# A nanobody against toluene monooxygenase

A leucine set between a proline and an aspartate marks a loop of this target, a toluene monooxygenase protein from Pseudonocardiaceae. The loop offers a binder greasy surface and a negative charge side by side, next to strands bearing more leucines and prolines.

Target sequence: MTDVTHEPQLVPLNGIFADDYSQLLIPVMSDDTLAVVAEKIAHHSEGKRVRKRDKAKVVYHEGRKVPMHLTVAEAGIGPLDHVRVDYED

Starting nanobody: QVQLQESGGGLVQAGGSLRLSCVASGRTSRFLMTVWFRQAPGKERKFVAAIDESDVIYAESVKGRFTISRDNAKNTVHLQMNSLKPEDTAVYYCHSKLKDDGPRYWGKGTQVTVSS

Modelled complex:
């Protein structure tokens, strides 16, 4: 099969990590998994403003935990959506 | 109550330049995050550029040709478009968030047409 693949799109998110008080403009790609998104958001404050913990990360969108294997597009996450990343309990 | 208004679109020859503006109406408005999108007829809306207080992001297709900037004194976000190409032809929309937990607003769009 030789179908032309849809080109991934840059999706600017309004991201926040854990208890960090600043929401940031985070560039992700529409085909990034939420596991990748979580690390992109955490990168700006983990081990700095937010203490690093040896636990897996989770992603919340619209107040709900989102499966980490989904892509940004599959999760229905769009530009400037608020995406919160935290450590799991 | 808050509305975004784009301006600065028009017809321009390839290689030319246009400067788009996005202005928020309302006395309490201040741009926190702004994204420019574009949509050609029959195509999906595509990301162009974004800006917040400290960072800018560009789509690869416009990097080096377009510049997004913010004028806080005039409560305006600009998109300077240089070296325009026919494939830049689209309606350009601004989409803005004016406070951390507030709603997001869309402008009505401004047409940019680049002729060869």
């Amino acid at each position: 099969m030789t179908d032309v693949t849809h080109e991934p799109q840059l999706v600017p998110l309004n991201g926040i990590f854990a208890d960090d008080y600043s929401q940031l403009l985070i560039p992700v790609m529409s085909d990034d998994t939420l596991a990748v998104v979580a690390e992109k958001i955490a990168h700006h404050s983990e081990g700095k403003r937010v203490r690093k913990r040896d636990k897996a990360k989770v992603v919340y969108h619209e107040g709900r935990k989102v499966p980490m294997h989904l892509t940004v597009a599959e999760a229905g996450i769009g530009p400037l959506d608020h995406v919160r990343v935290d450590y799991e309990d | 109550q808050v509305q975004l208004q784009e301006s600065g679109g028009g017809l321009v020859q390839a290689g030319g330049s246009l400067r788009l503006s996005c202005v928020a109406s309302g006395r309490t408005s201040r741009f926190l995050m702004t994204v420019w999108f574009r949509q050609a007829p029959g195509k999906e809306r595509k990301f162009v550029a974004a800006i917040d207080e400290s960072d800018v992001i560009y789509a690869e297709s416009v990097k080096g040709r377009f510049t997004i900037s913010r004028d806080n004194a005039k409560n305006t976000v600009h998109l300077q478009m240089n070296s325009l190409k026919p494939e830049d032809t689209a309606v350009y929309y601004c989409h803005s968030k004016l406070k951390d937990d507030g709603p997001r607003y869309w402008g009505k769009g401004t047409q940019v047409t680049v002729s060869s």

All structures and outcomes here are computed rather than measured. Numbering runs sequentially along each chain, not by an antibody scheme, and mutations are always in the nanobody.

Initially, the nanobody's M33, V35, H95 and R104 surround that leucine, target L80. Its A50, D52 and I57, in the CDR2 loop, meet target L25 on a strand.

## 1. D55F+H95P+D101N+R104Y

If only gains in binding count, does D55F+H95P+D101N+R104Y qualify? No, predicted binding drops sharply, and the candidate cannot be placed reliably. In CDR3, H95 had rested against target L80, while R104 bonded to target P79's backbone and paired with D81. Tyrosine lacks that charge and proline may distort the loop, but neither can be singled out.

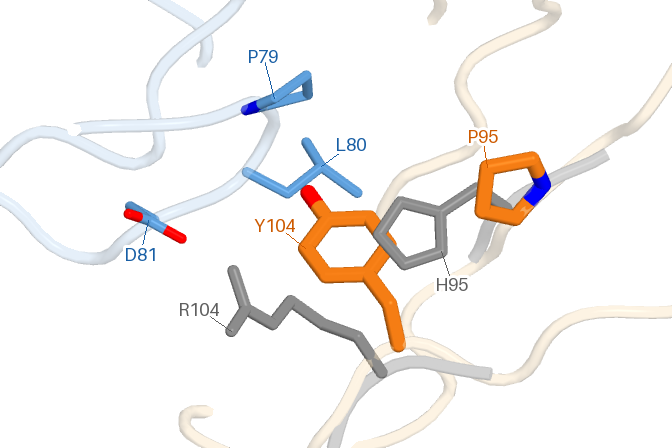
R104Y and H95P laid onto the earlier pose near target P79, L80 and D81, with old side chains gray, new ones orange and target residues blue. Here and below, any dashes link polar atoms that lie close in one sampled model; the discussion ignores those that don't recur across predictions.

## 2. D55Q

How does D55Q compare with the best design so far? Its predicted affinity is about the same. D55, in CDR2, only grazes target L25. The longer glutamine hydrogen-bonds to that residue's backbone, without apparent benefit.

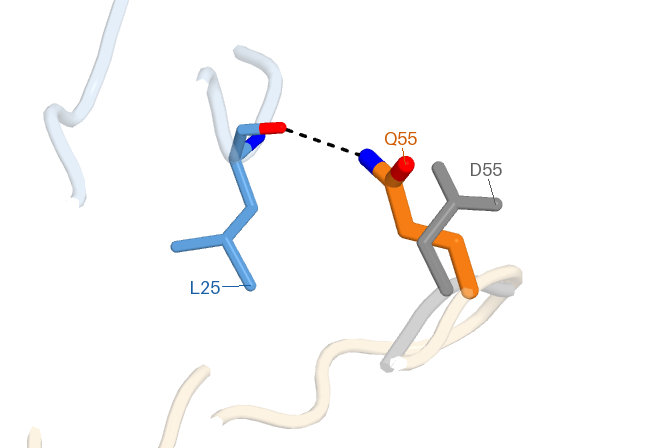
D55Q beside target L25.

## 3. V35A

How does V35A bind? More tightly, by prediction, and it becomes the best design so far. V35, in CDR1, lay against target P12 and L80, whereas alanine makes no lasting contact. The branched valine may have crowded the interface, so that trimming it lets its neighbours settle.

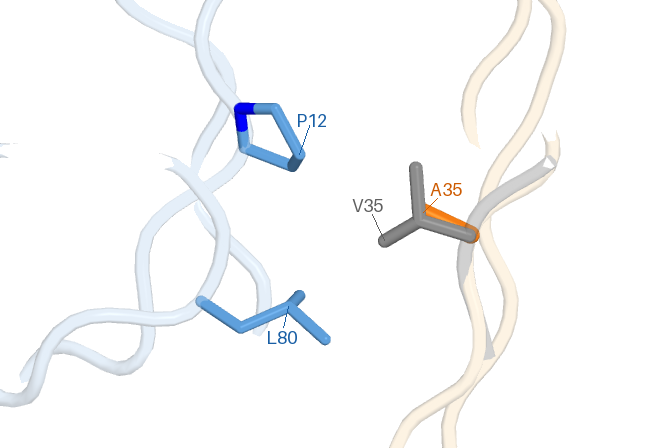
V35A with target P12 and L80.

## 4. D55Q

Does D55Q earn a place on top of V35A? No, predicted binding falls. Here glutamine only brushes target L25, as aspartate did, and forms no backbone bond. The contacts do not explain the decline.

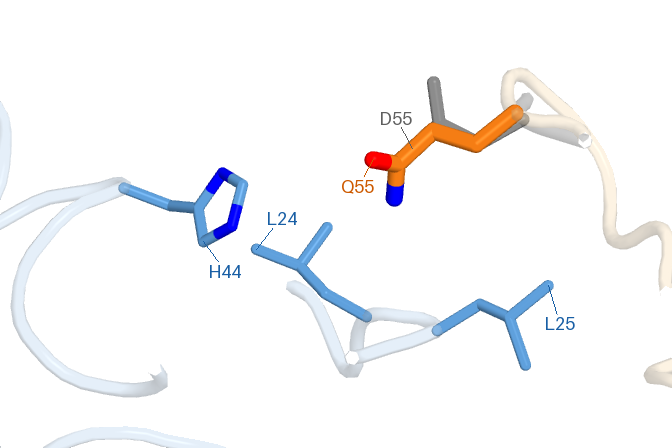
D55Q near target L24, L25 and H44.

## 5. I51F+I57L+S96Y+R104Y

How does I51F+I57L+S96Y+R104Y measure up? It falls far short in predicted affinity, with no dependable binding arrangement. I57 had covered target P12, L25 and P27, and R104 had paired with target D81. The lost charge or the added aromatic bulk could be responsible.

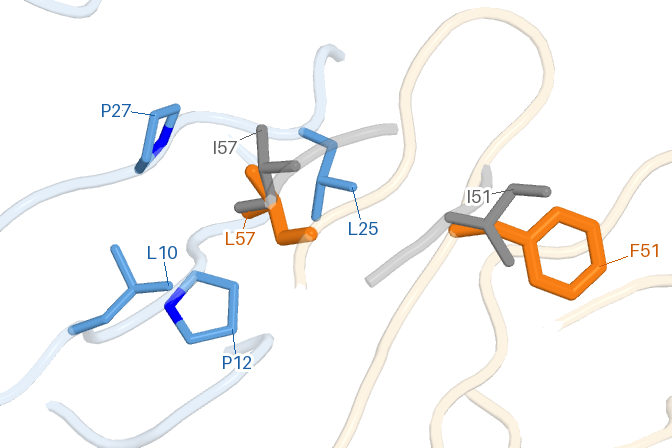
I57L and I51F with target L10, P12, L25 and P27.

## 6. I51F+I57V+H95R+S96G

What binding is expected of I51F+I57V+H95R+S96G? Weaker than that of the best design so far. R95 keeps histidine's contact with target L80, bonds to P79's backbone and forms a salt bridge with D81. The shorter V57, however, loses target P12. Extra polar contacts do not guarantee a gain.

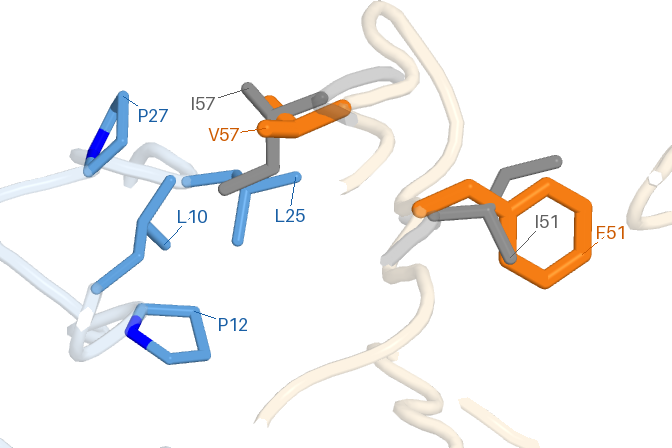
I57V and I51F with target L10, P12, L25 and P27.

## 7. D52M+I57T+Y58M+K97R

Is D52M+I57T+Y58M+K97R worth keeping? No, predicted binding is flat. M52 gives up the bond to target L25's backbone but reaches L24, and T57 trades target P12 and L25 for L10. In CDR3, R97 keeps lysine's bond to target L80's backbone and swaps a bond with N14 for a salt bridge to D81. Gains and losses may cancel.

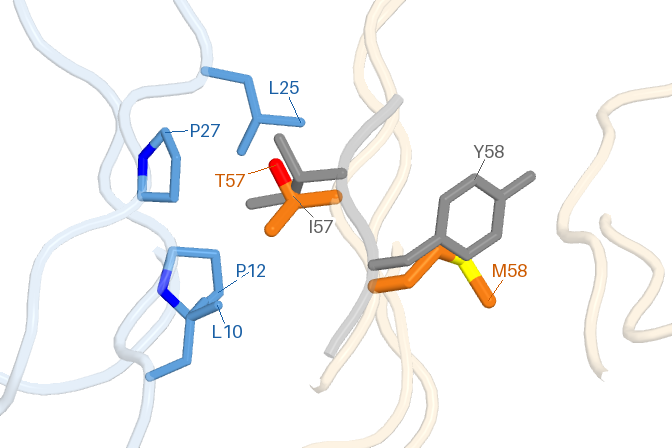
I57T and Y58M with target L10, P12, L25 and P27.

## 8. D52K

Where does D52K stand against the best design so far? It matches it closely in predicted affinity. Lysine still leans on target L25, but its hydrogen bond goes to the backbone of Q23 instead of L25. The position seems to tolerate either charge.

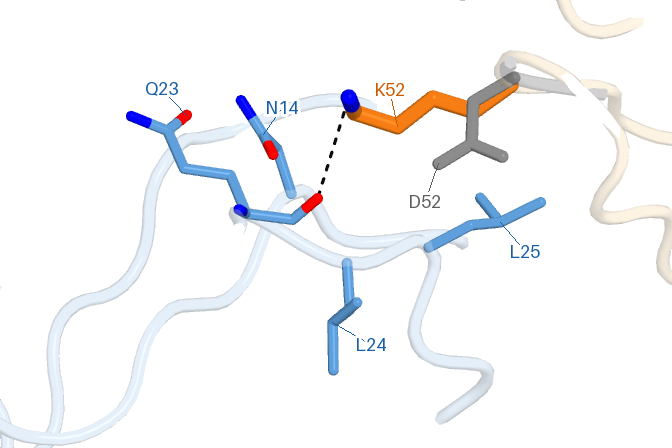
D52K with target N14, Q23, L24 and L25.

## 9. K97M

How well does K97M bind? Far more weakly, in the prediction. K97 hydrogen-bonds to target N14 and to L80's backbone. Methionine touches both residues but makes neither bond, which suggests that the polar tip matters more than filling the space.

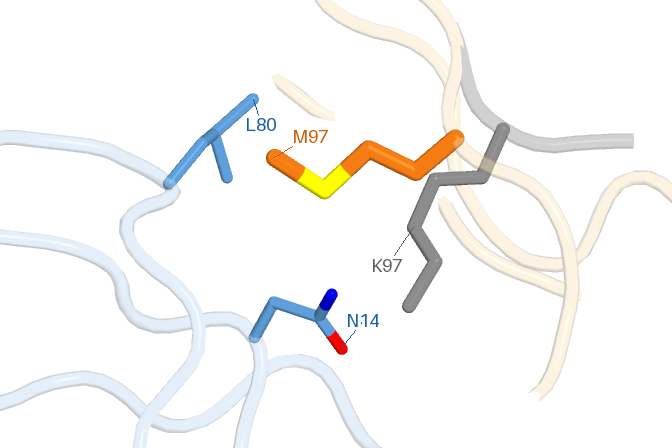
K97M near target N14 and L80, with the old binder laid onto the new pose.

## 10. M33L+I57E+K97A+R104K

Does M33L+I57E+K97A+R104K count as a gain? No, predicted binding falls steeply. L33 and K104 retain their predecessors' contacts, but A97 loses both hydrogen bonds. E57 lets go of target P12 and brings a charge beside greasy L25 and P27. These last two mutations are plausible causes, though neither is isolated.

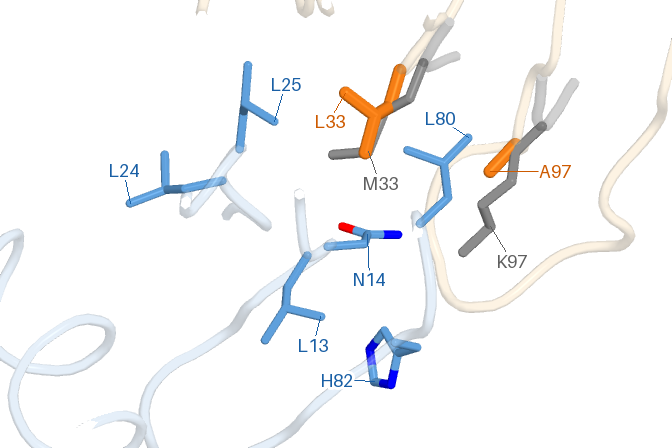
M33L and K97A with target N14, L25 and L80.

## 11. S96F

How does S96F compare? It falls short in predicted affinity. Serine skimmed target L80, and phenylalanine finds no stable partner. The nanobody's D100 gains contacts with target Q23 and H82, but R104 slips off target L80 and framework E44 loses its bond to target Q9. The ring may disturb how CDR3 sits.

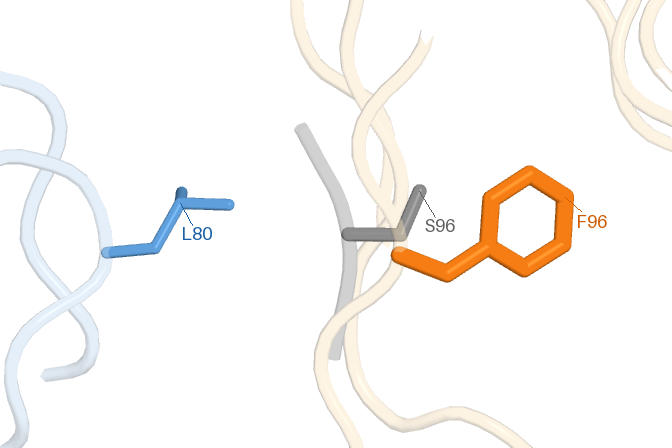
S96F near target L80.

## 12. A50Y

What does A50Y do to binding? It is predicted to weaken it greatly, leaving no trustworthy model of the complex. A50 sits directly against target L25, where a tyrosine ring probably has no room.

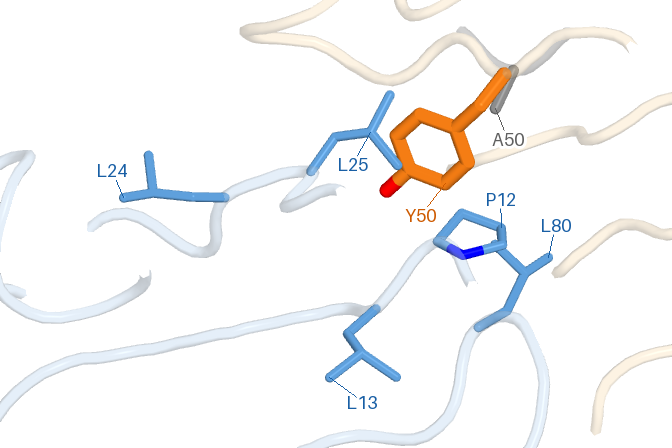
A50Y laid onto the earlier pose near target P12, L25 and L80.

## 13. A50W+I51F+I57R+R104F

Does A50W+I51F+I57R+R104F make the cut? No, predicted binding plunges and the placement is uncertain. Tryptophan adds bulk beside target L25, R57 brings charge to a hydrophobic patch, and F104 cannot form the salt bridge with target D81. Any of these could contribute.

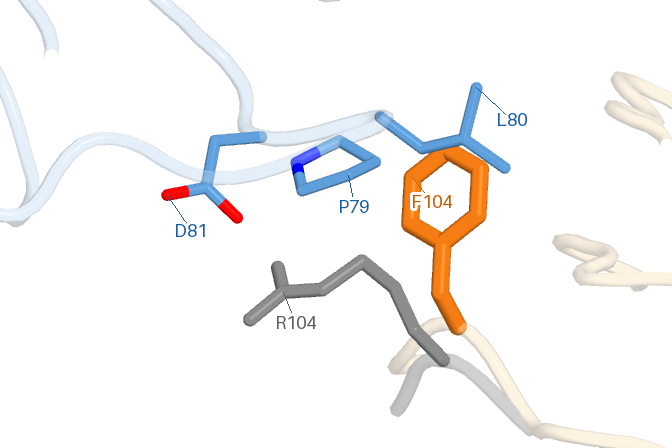
R104F laid onto the earlier pose near target P79, L80 and D81.

## 14. K97S

How does K97S fare against the best design so far? About equally, by prediction. Serine keeps the bond to target N14 but loses L80. The nanobody shifts, bringing A35 and F37 against target L80 while R104 leaves it. The surviving bond and the new fit may explain why serine is tolerated where methionine is not.

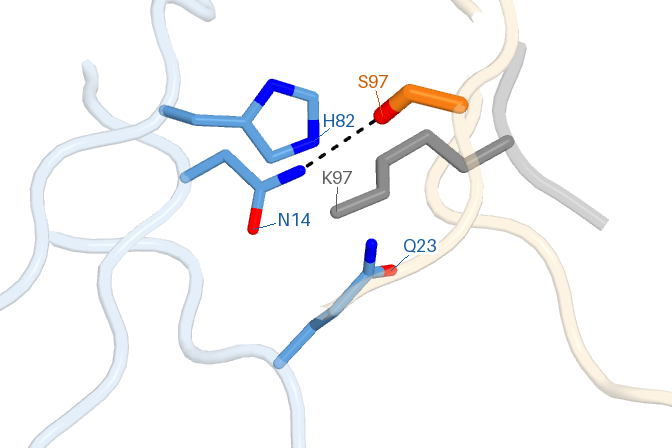
K97S near target N14, Q23 and H82, with the old binder laid onto the new pose.

## 15. A50G+I51F+D55N+K97T

How tightly does A50G+I51F+D55N+K97T bind? Much less tightly, by prediction, and no clear docking emerges. Glycine removes the methyl group that met target L25, and threonine is probably too short to bridge target N14 and L80 as lysine did. The individual effects cannot be separated.

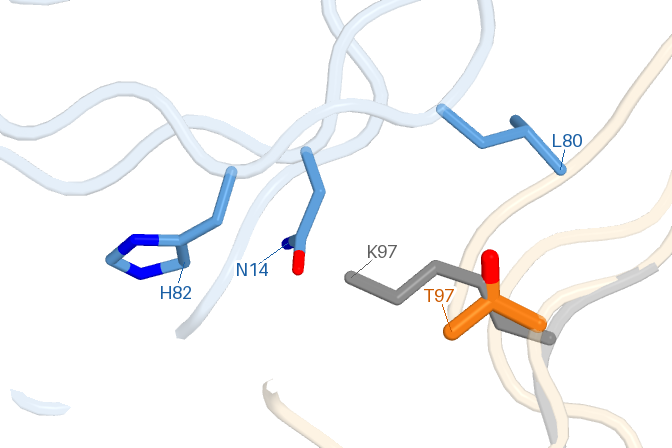
K97T laid onto the earlier pose near target N14, L80 and H82.

## 16. R104K

Does R104K qualify as an improvement? Yes, predicted binding rises, and it joins V35A in the best design so far. Lysine keeps the contact with target L80 and the salt bridge to D81. It also restores the bond to target P79's backbone, which arginine made at the start but lacks in the V35A design. Its smaller tip may fit this loop better.

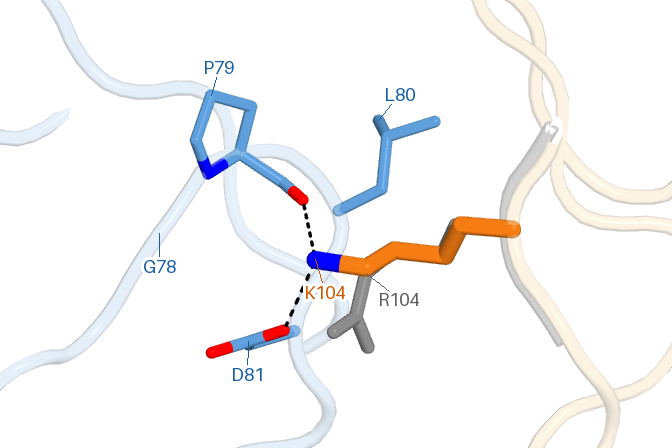
R104K with target G78, P79, L80 and D81.

## 17. I51F+S96Q+K97N+D100Y

How does I51F+S96Q+K97N+D100Y compare? Its predicted affinity is far lower. N97 still bonds to target L80's backbone but loses N14, and Y100 bonds through its own backbone to target Q23 and H82. Meanwhile, K104 loses its hold on target P79 and L80, so a rearranged CDR3 may be the cost.

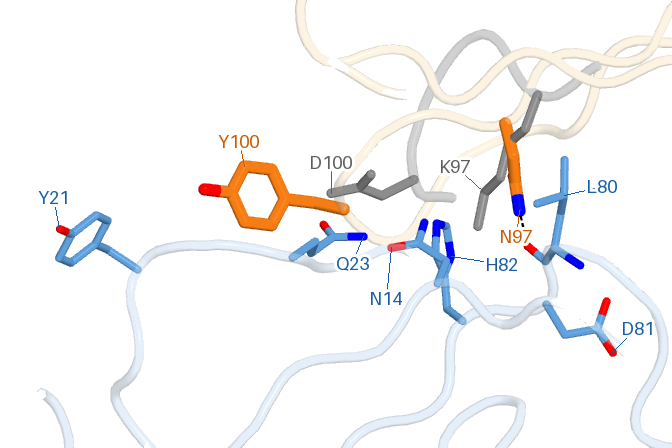
K97N and D100Y with target N14, Q23, L80 and H82.

## 18. M33E

How does M33E bind? Far more weakly, according to the prediction. M33, in CDR1, touches target N14, L25 and L80. Glutamate gains a bond to target Q23 but loses L25, and the nanobody's D52 and K97 lose their bonds to the target backbone. A charge between two leucines is probably costly to bury.

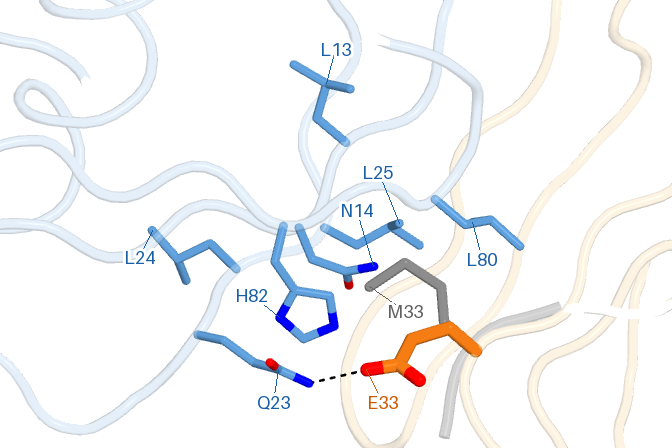
M33E with target N14, Q23, L25 and L80.

## 19. D52K+D55Q+V56T+D100T

Is D52K+D55Q+V56T+D100T worth adopting? Yes, predicted binding improves, and all four mutations are kept. K52 bonds to target Q23's backbone, while Q55 lies along target L24 and L25 and bonds to L25's backbone. T56 remains peripheral, and T100 keeps the bond to target Q23 while adding contact with H82.

Neither D52K nor D55Q helped alone. Together they may cooperate, with glutamine taking over the backbone bond that D52 made, but the two threonines could also contribute.

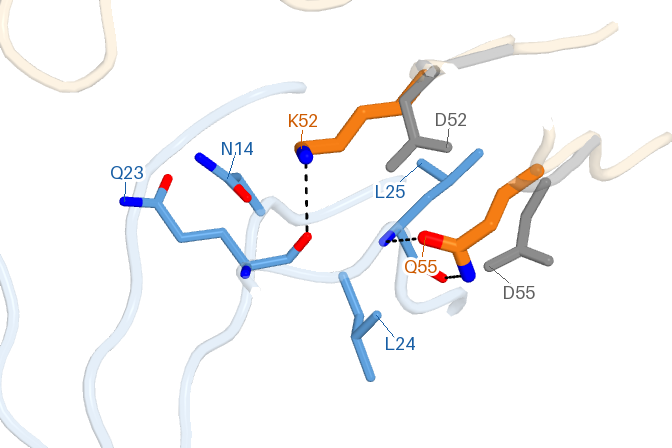
D52K and D55Q with target N14, Q23, L24 and L25.

## What the target wants

The best design overall carries V35A+D52K+D55Q+V56T+D100T+R104K. It has a confidently modelled interface and is predicted to bind far better than the starting nanobody.

Final nanobody: QVQLQESGGGLVQAGGSLRLSCVASGRTSRFLMTAWFRQAPGKERKFVAAIKESQTIYAESVKGRFTISRDNAKNTVHLQMNSLKPEDTAVYYCHSKLKTDGPKYWGKGTQVTVSS

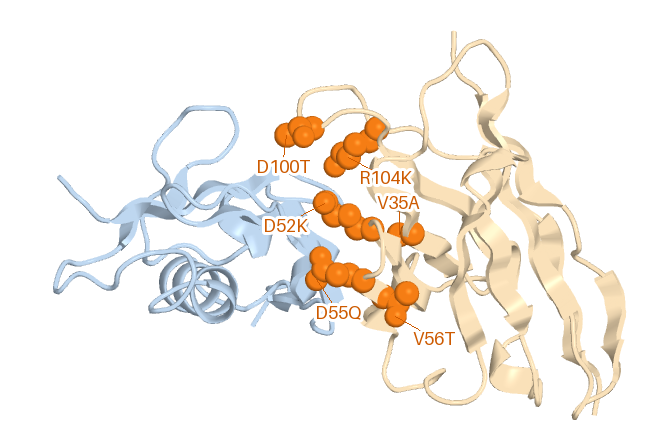
The final complex, with the target pale blue, the nanobody pale orange and side chains that differ from the start as orange spheres.

Around the target's P79, L80 and D81, the predictions favor hydrophobic cover with polar anchors. The nanobody's M33, F37 and H95 supply the cover, with a small alanine at position 35. Lysine at 104 combines a salt bridge with a backbone bond. Position 97 appears to need a hydrogen-bonding side chain, with lysine retained and serine tolerated.

Across the target's L10, P12, L25 and P27, the favored design keeps nonpolar F47, A50 and I57. Its K52 and Q55 bond to the target backbone at Q23 and L25, while T100 and E44 add peripheral hydrogen bonds.

The predictions argue against glutamate at nanobody position 33, methionine at 97 and bulky rings at 50 or 96. Aromatics at 51 or 104 and charges at 57 also accompany losses, though only ever alongside other mutations.